A methionine on a strand of the target, a peptidase M12B domain-containing protein, lay at the heart of the site, with a helix nearby. The starting design was a 63-residue minibinder.

Target sequence: MAPHFDVNVIVVGRDKFSPEKLAQVDGSVAIMKAIFATFGPEVGTVRMYHLSSAQAGRLAIIRNYADAKTLTNLWSVKNDGIDLFVVRQITDPHFTGLSPIGADCSKNRVKGDNPRAPVVAMQELTAETGNAFAHEIGHFLGLRHCEDDPPSCAGTANDFMFASPGPFGGITAAQAAKMKTHCAVKP

Starting binder: MKKLIFEREMTDFDTFIAILPYFLESYPKKSLKEIFELVEEFLKKFNFKKALDFNKEFKEIYL

The predicted pose of the binder on its target:
Amino acid sequence: MAPHFDVNVIVVGRDKFSPEKLAQVDGSVAIMKAIFATFGPEVGTVRMYHLSSAQAGRLAIIRNYADAKTLTNLWSVKNDGIDLFVVRQITDPHFTGLSPIGADCSKNRVKGDNPRAPVVAMQELTAETGNAFAHEIGHFLGLRHCEDDPPSCAGTANDFMFASPGPFGGITAAQAAKMKTHCAVKP
Amino acid sequence: MKKLIFEREMTDFDTFIAILPYFLESYPKKSLKEIFELVEEFLKKFNFKKALDFNKEFKEIYL
């Protein structure tokens, strides 16, 4: 059995997503699956969850790390899958997504500055959003940006862990090996 | 008191259906035949074997 991880996609404020944006979530998941299919770990089961905008309240729009931390501490799926929170917007223009690096699998509330789990804002394009899903899960599974760890991305023109990767970002063998050691990855 | 609302488990068919519009929008000048060929190459490259059957079925319906 190939090494894999499951994903719980949590659409935050689902009632505020247009039908087009909801279809883009599904397309973005497919892009993410394609990125991980090259060298693994592979994406296993994807389960779709949501919160209404009433449930999310002010957190239906994420401003910064503090909001992402609060959101990911309030909600979790009680299984061994990675919780991937999908929001319409992160208002800080410096972030497409926010994720812990090498995160704990207990899903206990976190006390530091980072969220417990990945939070990704929908981008204009399906491929951008899907790449961001993979990128933030890469962080969750222990990877830093290529710019901060150049040997991990050696020999790649478009690695998924560049700070601003192109579509269908690649994964190196070193990155795959690192991610496969994470507690969320099952043999 | 409210819980996360489970909606569905994403199937191989859901994955295929989600990809097709992406190709249509990304390559607006290509014929439908060319689009299905690009989708086939993508699904082979990323080992989406069951989705290849869906792509063949859709090709037969629309071409």

The binder's first strand paired with the target's Val46, Met48 and His50, while its first two helices covered the target surface around Ala30 and Ala34. All structures and outcomes here were computed, and none was confirmed by experiment.

## Trial 1: Ile5Ser, Arg8Lys

Ile5Ser and Arg8Lys together were predicted to boost binding, and both were kept. These strand positions retained their backbone hydrogen bonds to target His50 and Met48, and Lys8 preserved the salt bridge to target Asp26. Elsewhere, binder Glu9 gained a salt bridge to target Arg47 and binder Ile19 reached target Ile31, which may have helped.

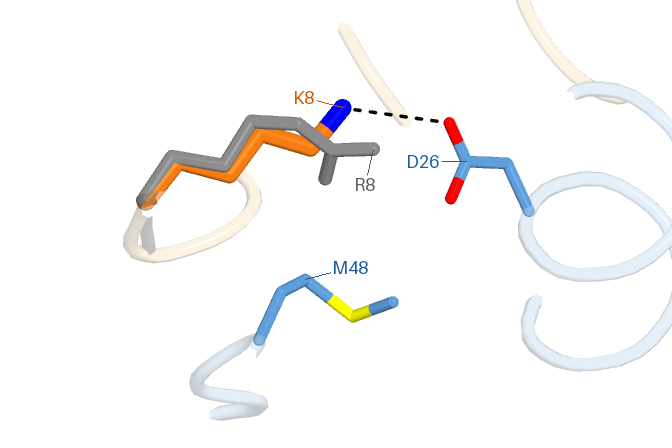
Arg8Lys beside target Asp26 and Met48, with the old side chain gray, the new one orange and target residues blue. Here and below, any dashes link polar atoms that lie close in one sampled model; only those that persist from model to model count as bonds in the text.

## Trial 2: Phe6Tyr, Phe46Lys

With Phe6Tyr and Phe46Lys, predicted affinity fell sharply, and neither was kept. Tyr6 still lay against target Arg47 and Tyr49. On the binder's second helix, Phe46 had covered target Ala34, Thr38 and Phe168, but lysine reached only Ala34. A flexible, charged chain probably suited this largely nonpolar patch poorly.

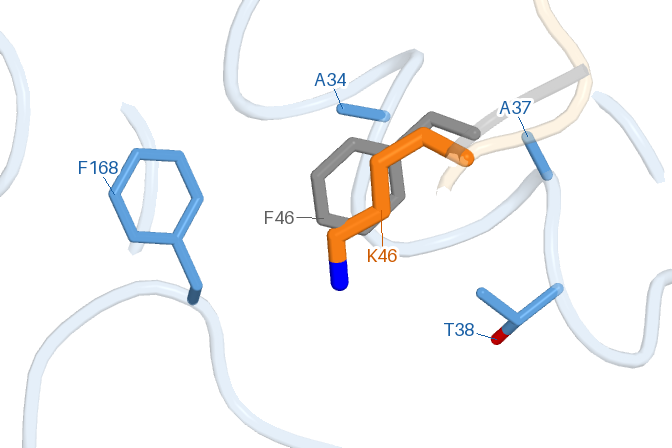
Phe46Lys with target Ala34, Ala37, Thr38 and Phe168.

## Trial 3: Met10Phe, Phe46Tyr

Met10Phe with Phe46Tyr scored above the best design so far and replaced it. In the loop after the binder's strand, Phe10 met the same target residues as methionine had: Asp26, Val29, Val46 and Met48. Tyr46 held target Ala34 and Thr38 but lost Phe168. The contacts did not explain the gain, though a rigid ring may have filled the space at position 10 better.

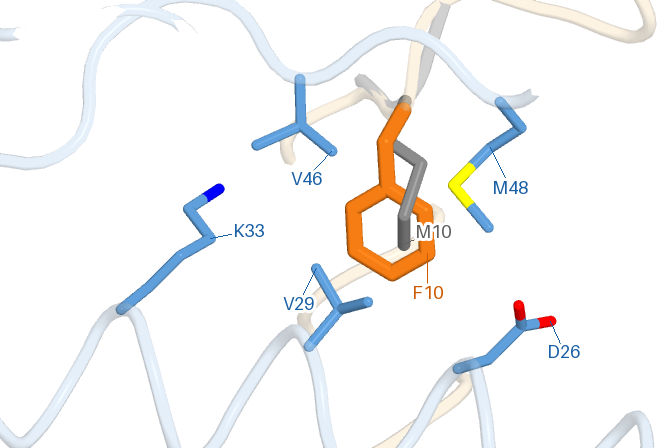
Met10Phe among target Asp26, Val29, Lys33, Val46 and Met48.

## Trial 4: Phe6Pro, Thr15Glu

Phe6Pro and Thr15Glu were predicted to diminish binding greatly and were dropped. Glu15, on the first helix, replaced a hydrogen bond to target Lys33 with a salt bridge. Pro6 lost target Arg47, and binder Lys3 and Ser5 lost their hydrogen bonds to target Gln55 and His50. Proline lacks a backbone NH and may have distorted the strand.

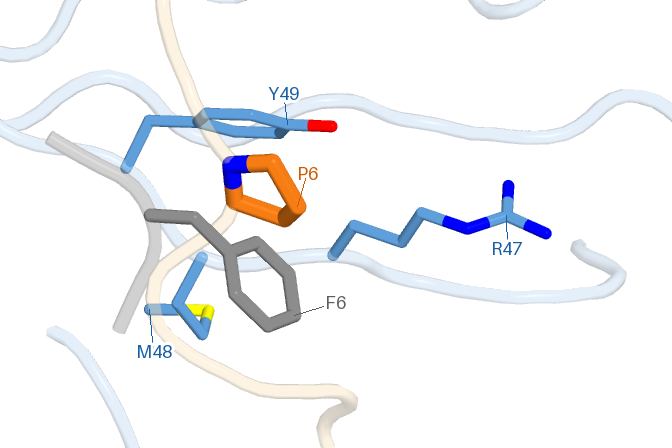
Phe6Pro beside target Arg47, Met48 and Tyr49.

## Trial 5: Glu7Asp, Glu9Gln

Glu7Asp and Glu9Gln left predicted affinity about level, so the best design so far stood. The shorter Asp7 kept the salt bridge to target Arg14 and added a hydrogen bond to target His50. Neutral Gln9 rested on target Thr45 just as glutamate had.

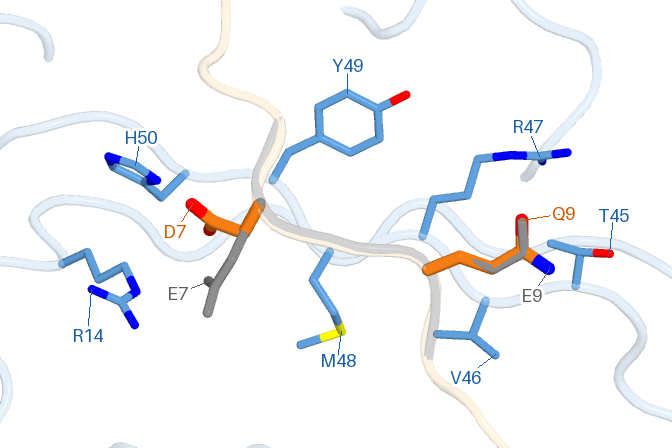
Glu7Asp and Glu9Gln near target Arg14, Thr45, Met48 and His50.

## Trial 6: Met1Glu, Leu4Ile, Glu7Leu, Asp12Glu

Met1Glu, Leu4Ile, Glu7Leu and Asp12Glu together scored about the same as the best design so far and were not adopted. Ile4 stayed in the hydrophobic cluster of target Ile10, Leu51 and Trp75, trading Val77 for Tyr49. Leu7 gave up the salt bridge but lay against target Arg14 and kept its backbone pairing. Binder positions 1 and 12 lost only marginal contacts.

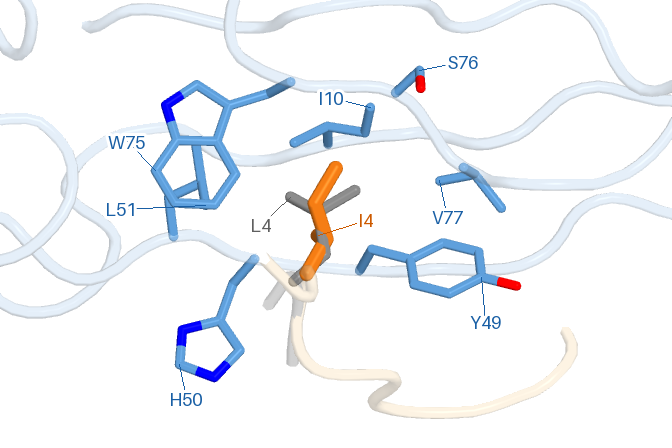
Leu4Ile among target Ile10, Tyr49, Leu51, Trp75, Ser76 and Val77.

## Trial 7: Phe10Met, Phe48Tyr

Phe10Met plus Phe48Tyr scored far below the best design so far and was discarded. Met10 retained the ring's partners. In a binder loop, Tyr48 gained a hydrogen bond to target Lys33 but lost target Ala34. Either a looser fit at position 10 or the lost nonpolar contact could have been responsible.

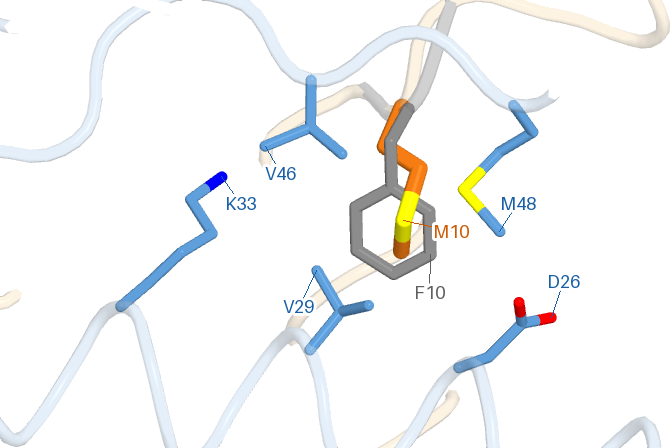
Phe10Met among target Asp26, Val29, Lys33, Val46 and Met48.

## Trial 8: Phe6Leu, Thr15Leu

Predicted affinity rose with Phe6Leu and Thr15Leu, and both were carried forward. Leu6 kept target Arg47 and Tyr49. Leu15 exchanged threonine's hydrogen bond for packing against target Ala30 and Lys33, perhaps exploiting the lysine's nonpolar stem. The binder's N-terminal end also rearranged: Lys2 paired with the backbone of target Leu74, while Lys3 and Ser5 lost their hydrogen bonds.

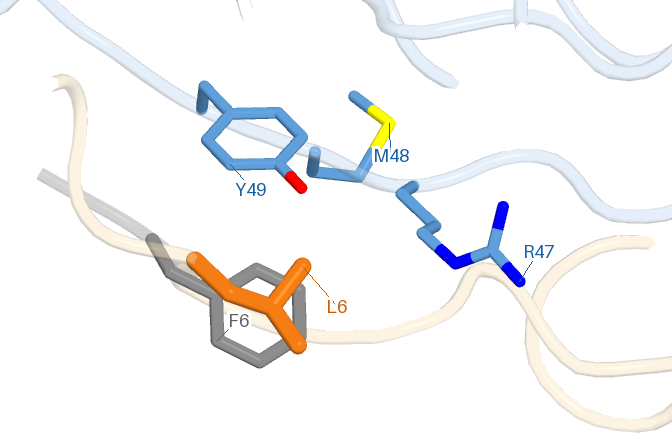
Phe6Leu beside target Arg47, Met48 and Tyr49.

## Trial 9: Phe10Leu, Leu15Met

Phe10Leu and Leu15Met sent predicted affinity steeply down and were set aside. Met15 touched the same target residues as leucine, whereas Leu10 fell short of target Lys33, which the ring now reached. This again suggested a preference for phenylalanine at position 10, although that change was not isolated.

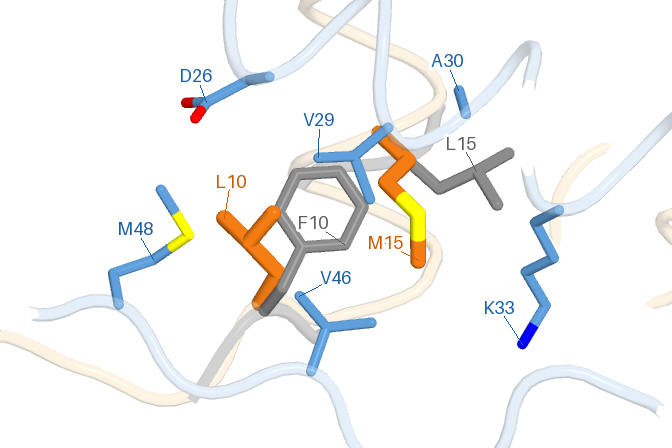
Phe10Leu and Leu15Met near target Asp26, Val29, Ala30, Lys33, Val46 and Met48.

## Trial 10: Pro21Asn, Phe54Tyr

The variant carrying Pro21Asn and Phe54Tyr scored above the best design so far and took its place. Neither position, on the first and third helices respectively, touched the target steadily before or after. Target Ala30 passed from binder Leu15 to Ile19. Removing a helical proline may have let the first helix settle differently, but the contacts offered no clear explanation.

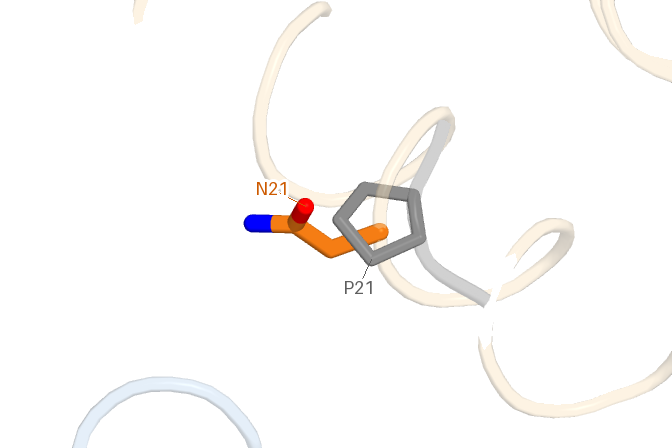
Pro21Asn, with no target residue close enough to be drawn.

## Trial 11: Leu4Lys, Phe10Tyr, Leu15Met, Phe42Tyr

Leu4Lys, Phe10Tyr, Leu15Met and Phe42Tyr were predicted to diminish binding severely, and none was kept. The variant could not be placed reliably on the target, so its contacts were unknown. Plausible costs included a charge in Leu4's hydrophobic cluster and hydroxyls where Phe10 had met target Val29 and Phe42 had met target Ala34 and Phe168.

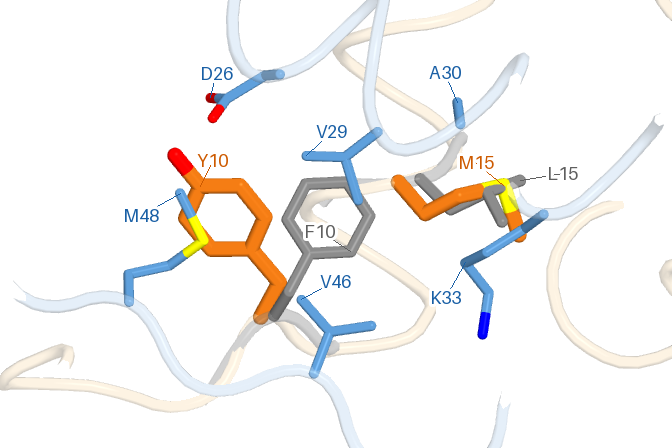
Phe10Tyr and Leu15Met, laid onto the earlier design's pose, near target Asp26, Val29, Ala30, Lys33, Val46 and Met48.

## Trial 12: Ser5Thr, Leu6Phe, Leu24Lys, Lys29Glu

Ser5Thr, Leu6Phe, Leu24Lys and Lys29Glu raised predicted affinity, and all were kept. Thr5 restored backbone pairing and packing with target His50, possibly because β-branched residues favor strands, and binder Lys3 regained target Gln55. Phe6 shared leucine's partners, while binder positions 24 and 29 stayed clear of the target. No single change could be credited.

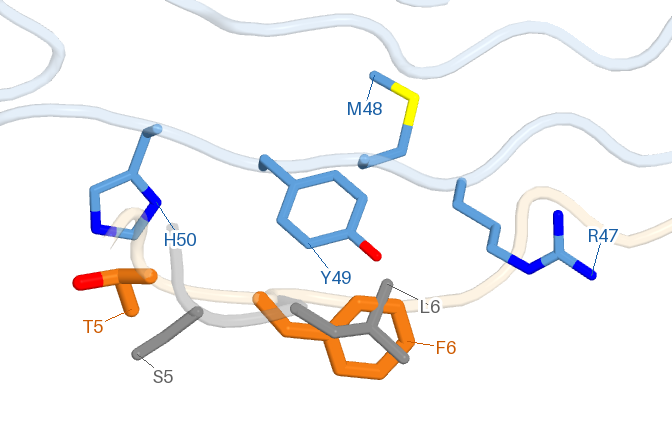
Leu6Phe and Ser5Thr along target Arg47, Met48, Tyr49 and His50.

## Trial 13: Glu7Ser, Glu9Ser

Glu7Ser and Glu9Ser made little difference to predicted binding and were not retained. Ser7 lost the salt bridge to target Arg14 but hydrogen-bonded to target His50 and stayed paired with target Met48. Ser9 left target Thr45 and only grazed the neighboring strand. Neither acid seemed essential.

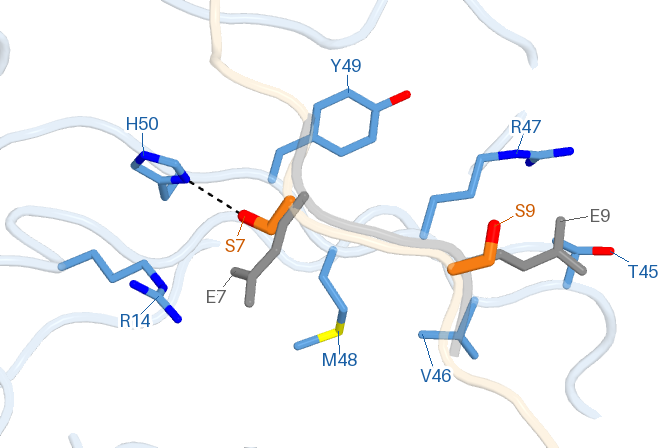
Glu7Ser and Glu9Ser near target Arg14, Thr45, Met48 and His50.

## Trial 14: Tyr22Phe, Tyr46Leu

After Tyr22Phe and Tyr46Leu, predicted affinity fell a long way, and both were rejected. Phe22, on the first helix, kept target Ile31, Thr126, Ala127 and Phe168. Leu46 lost target Ala37 and Thr38, holding only Ala34, which binder Phe48 no longer touched. As with lysine earlier, losing the ring at position 46 was a likely cause, though the missing hydroxyl at 22 may also have mattered.

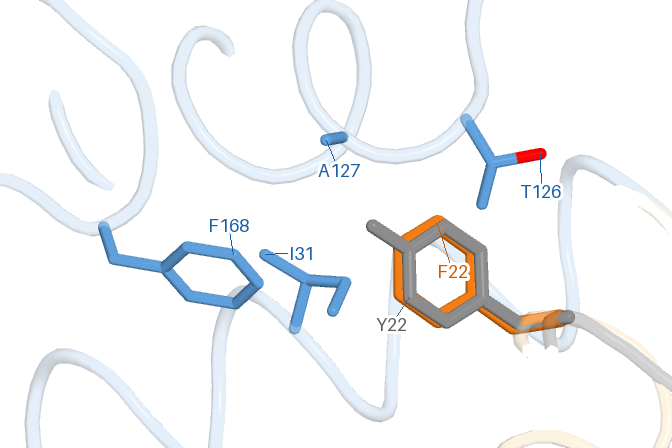
Tyr22Phe among target Ile31, Thr126, Ala127 and Phe168.

## Trial 15: Glu7Ala, Glu9Lys

Predicted affinity held steady with Glu7Ala and Glu9Lys, leaving the best design so far in place. Ala7 gave up target Arg14 but remained paired with target Met48, and Lys9 rested on target Thr45 despite the reversed charge. The backbone apparently mattered more here than the side chains.

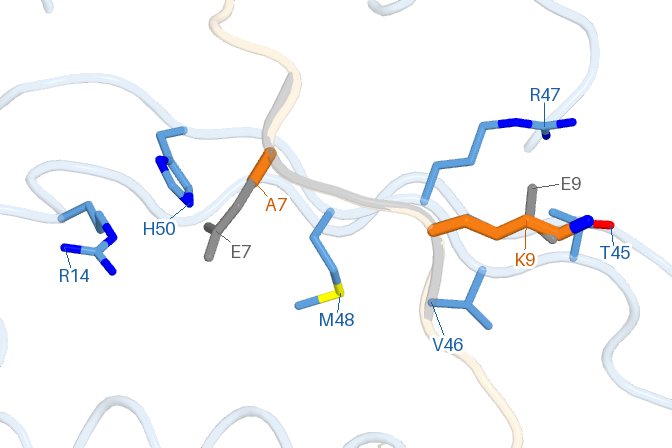
Glu7Ala and Glu9Lys near target Arg14, Thr45, Met48 and His50.

## What the target wanted

The best design overall came from trial 12 and scored far above the start, with a confidently predicted interface. It carried Ile5Thr, Arg8Lys, Met10Phe, Thr15Leu, Pro21Asn, Leu24Lys, Lys29Glu, Phe46Tyr and Phe54Tyr.

Final binder: MKKLTFEKEFTDFDLFIAILNYFKESYPEKSLKEIFELVEEFLKKYNFKKALDYNKEFKEIYL

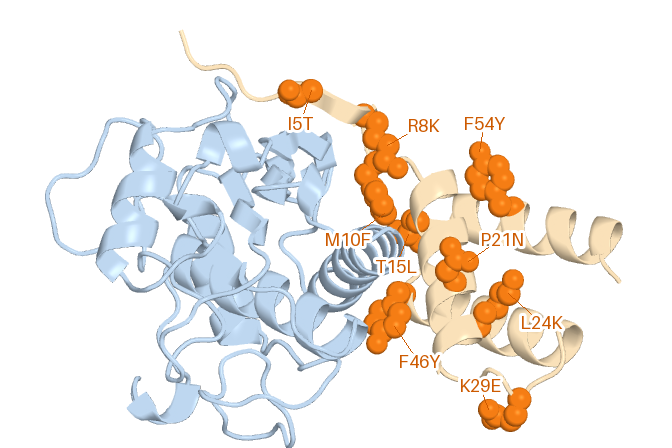
The final complex, with the target pale blue, the binder pale orange and side chains that differ from the start as orange spheres.

The predictions favored a binder strand paired with target Val46, Met48 and His50, flanked by nonpolar side chains: leucine or isoleucine at position 4 near target Trp75, and phenylalanine at 10 near target Val29. They accepted phenylalanine or leucine at 6, and the best design had threonine at 5 and a positive charge at 8 facing target Asp26. Positions 7 and 9 tolerated varied side chains.

Over the target's helix, the favored designs had leucine at 15 and aromatic rings at 22, 42, 46 and 48. Because changes always came in groups, the warnings remained inferences: the predictions argued against proline at 6, lysine at 4, replacing Phe10, extra hydroxyls at 42 or 48, and giving up the ring at 46.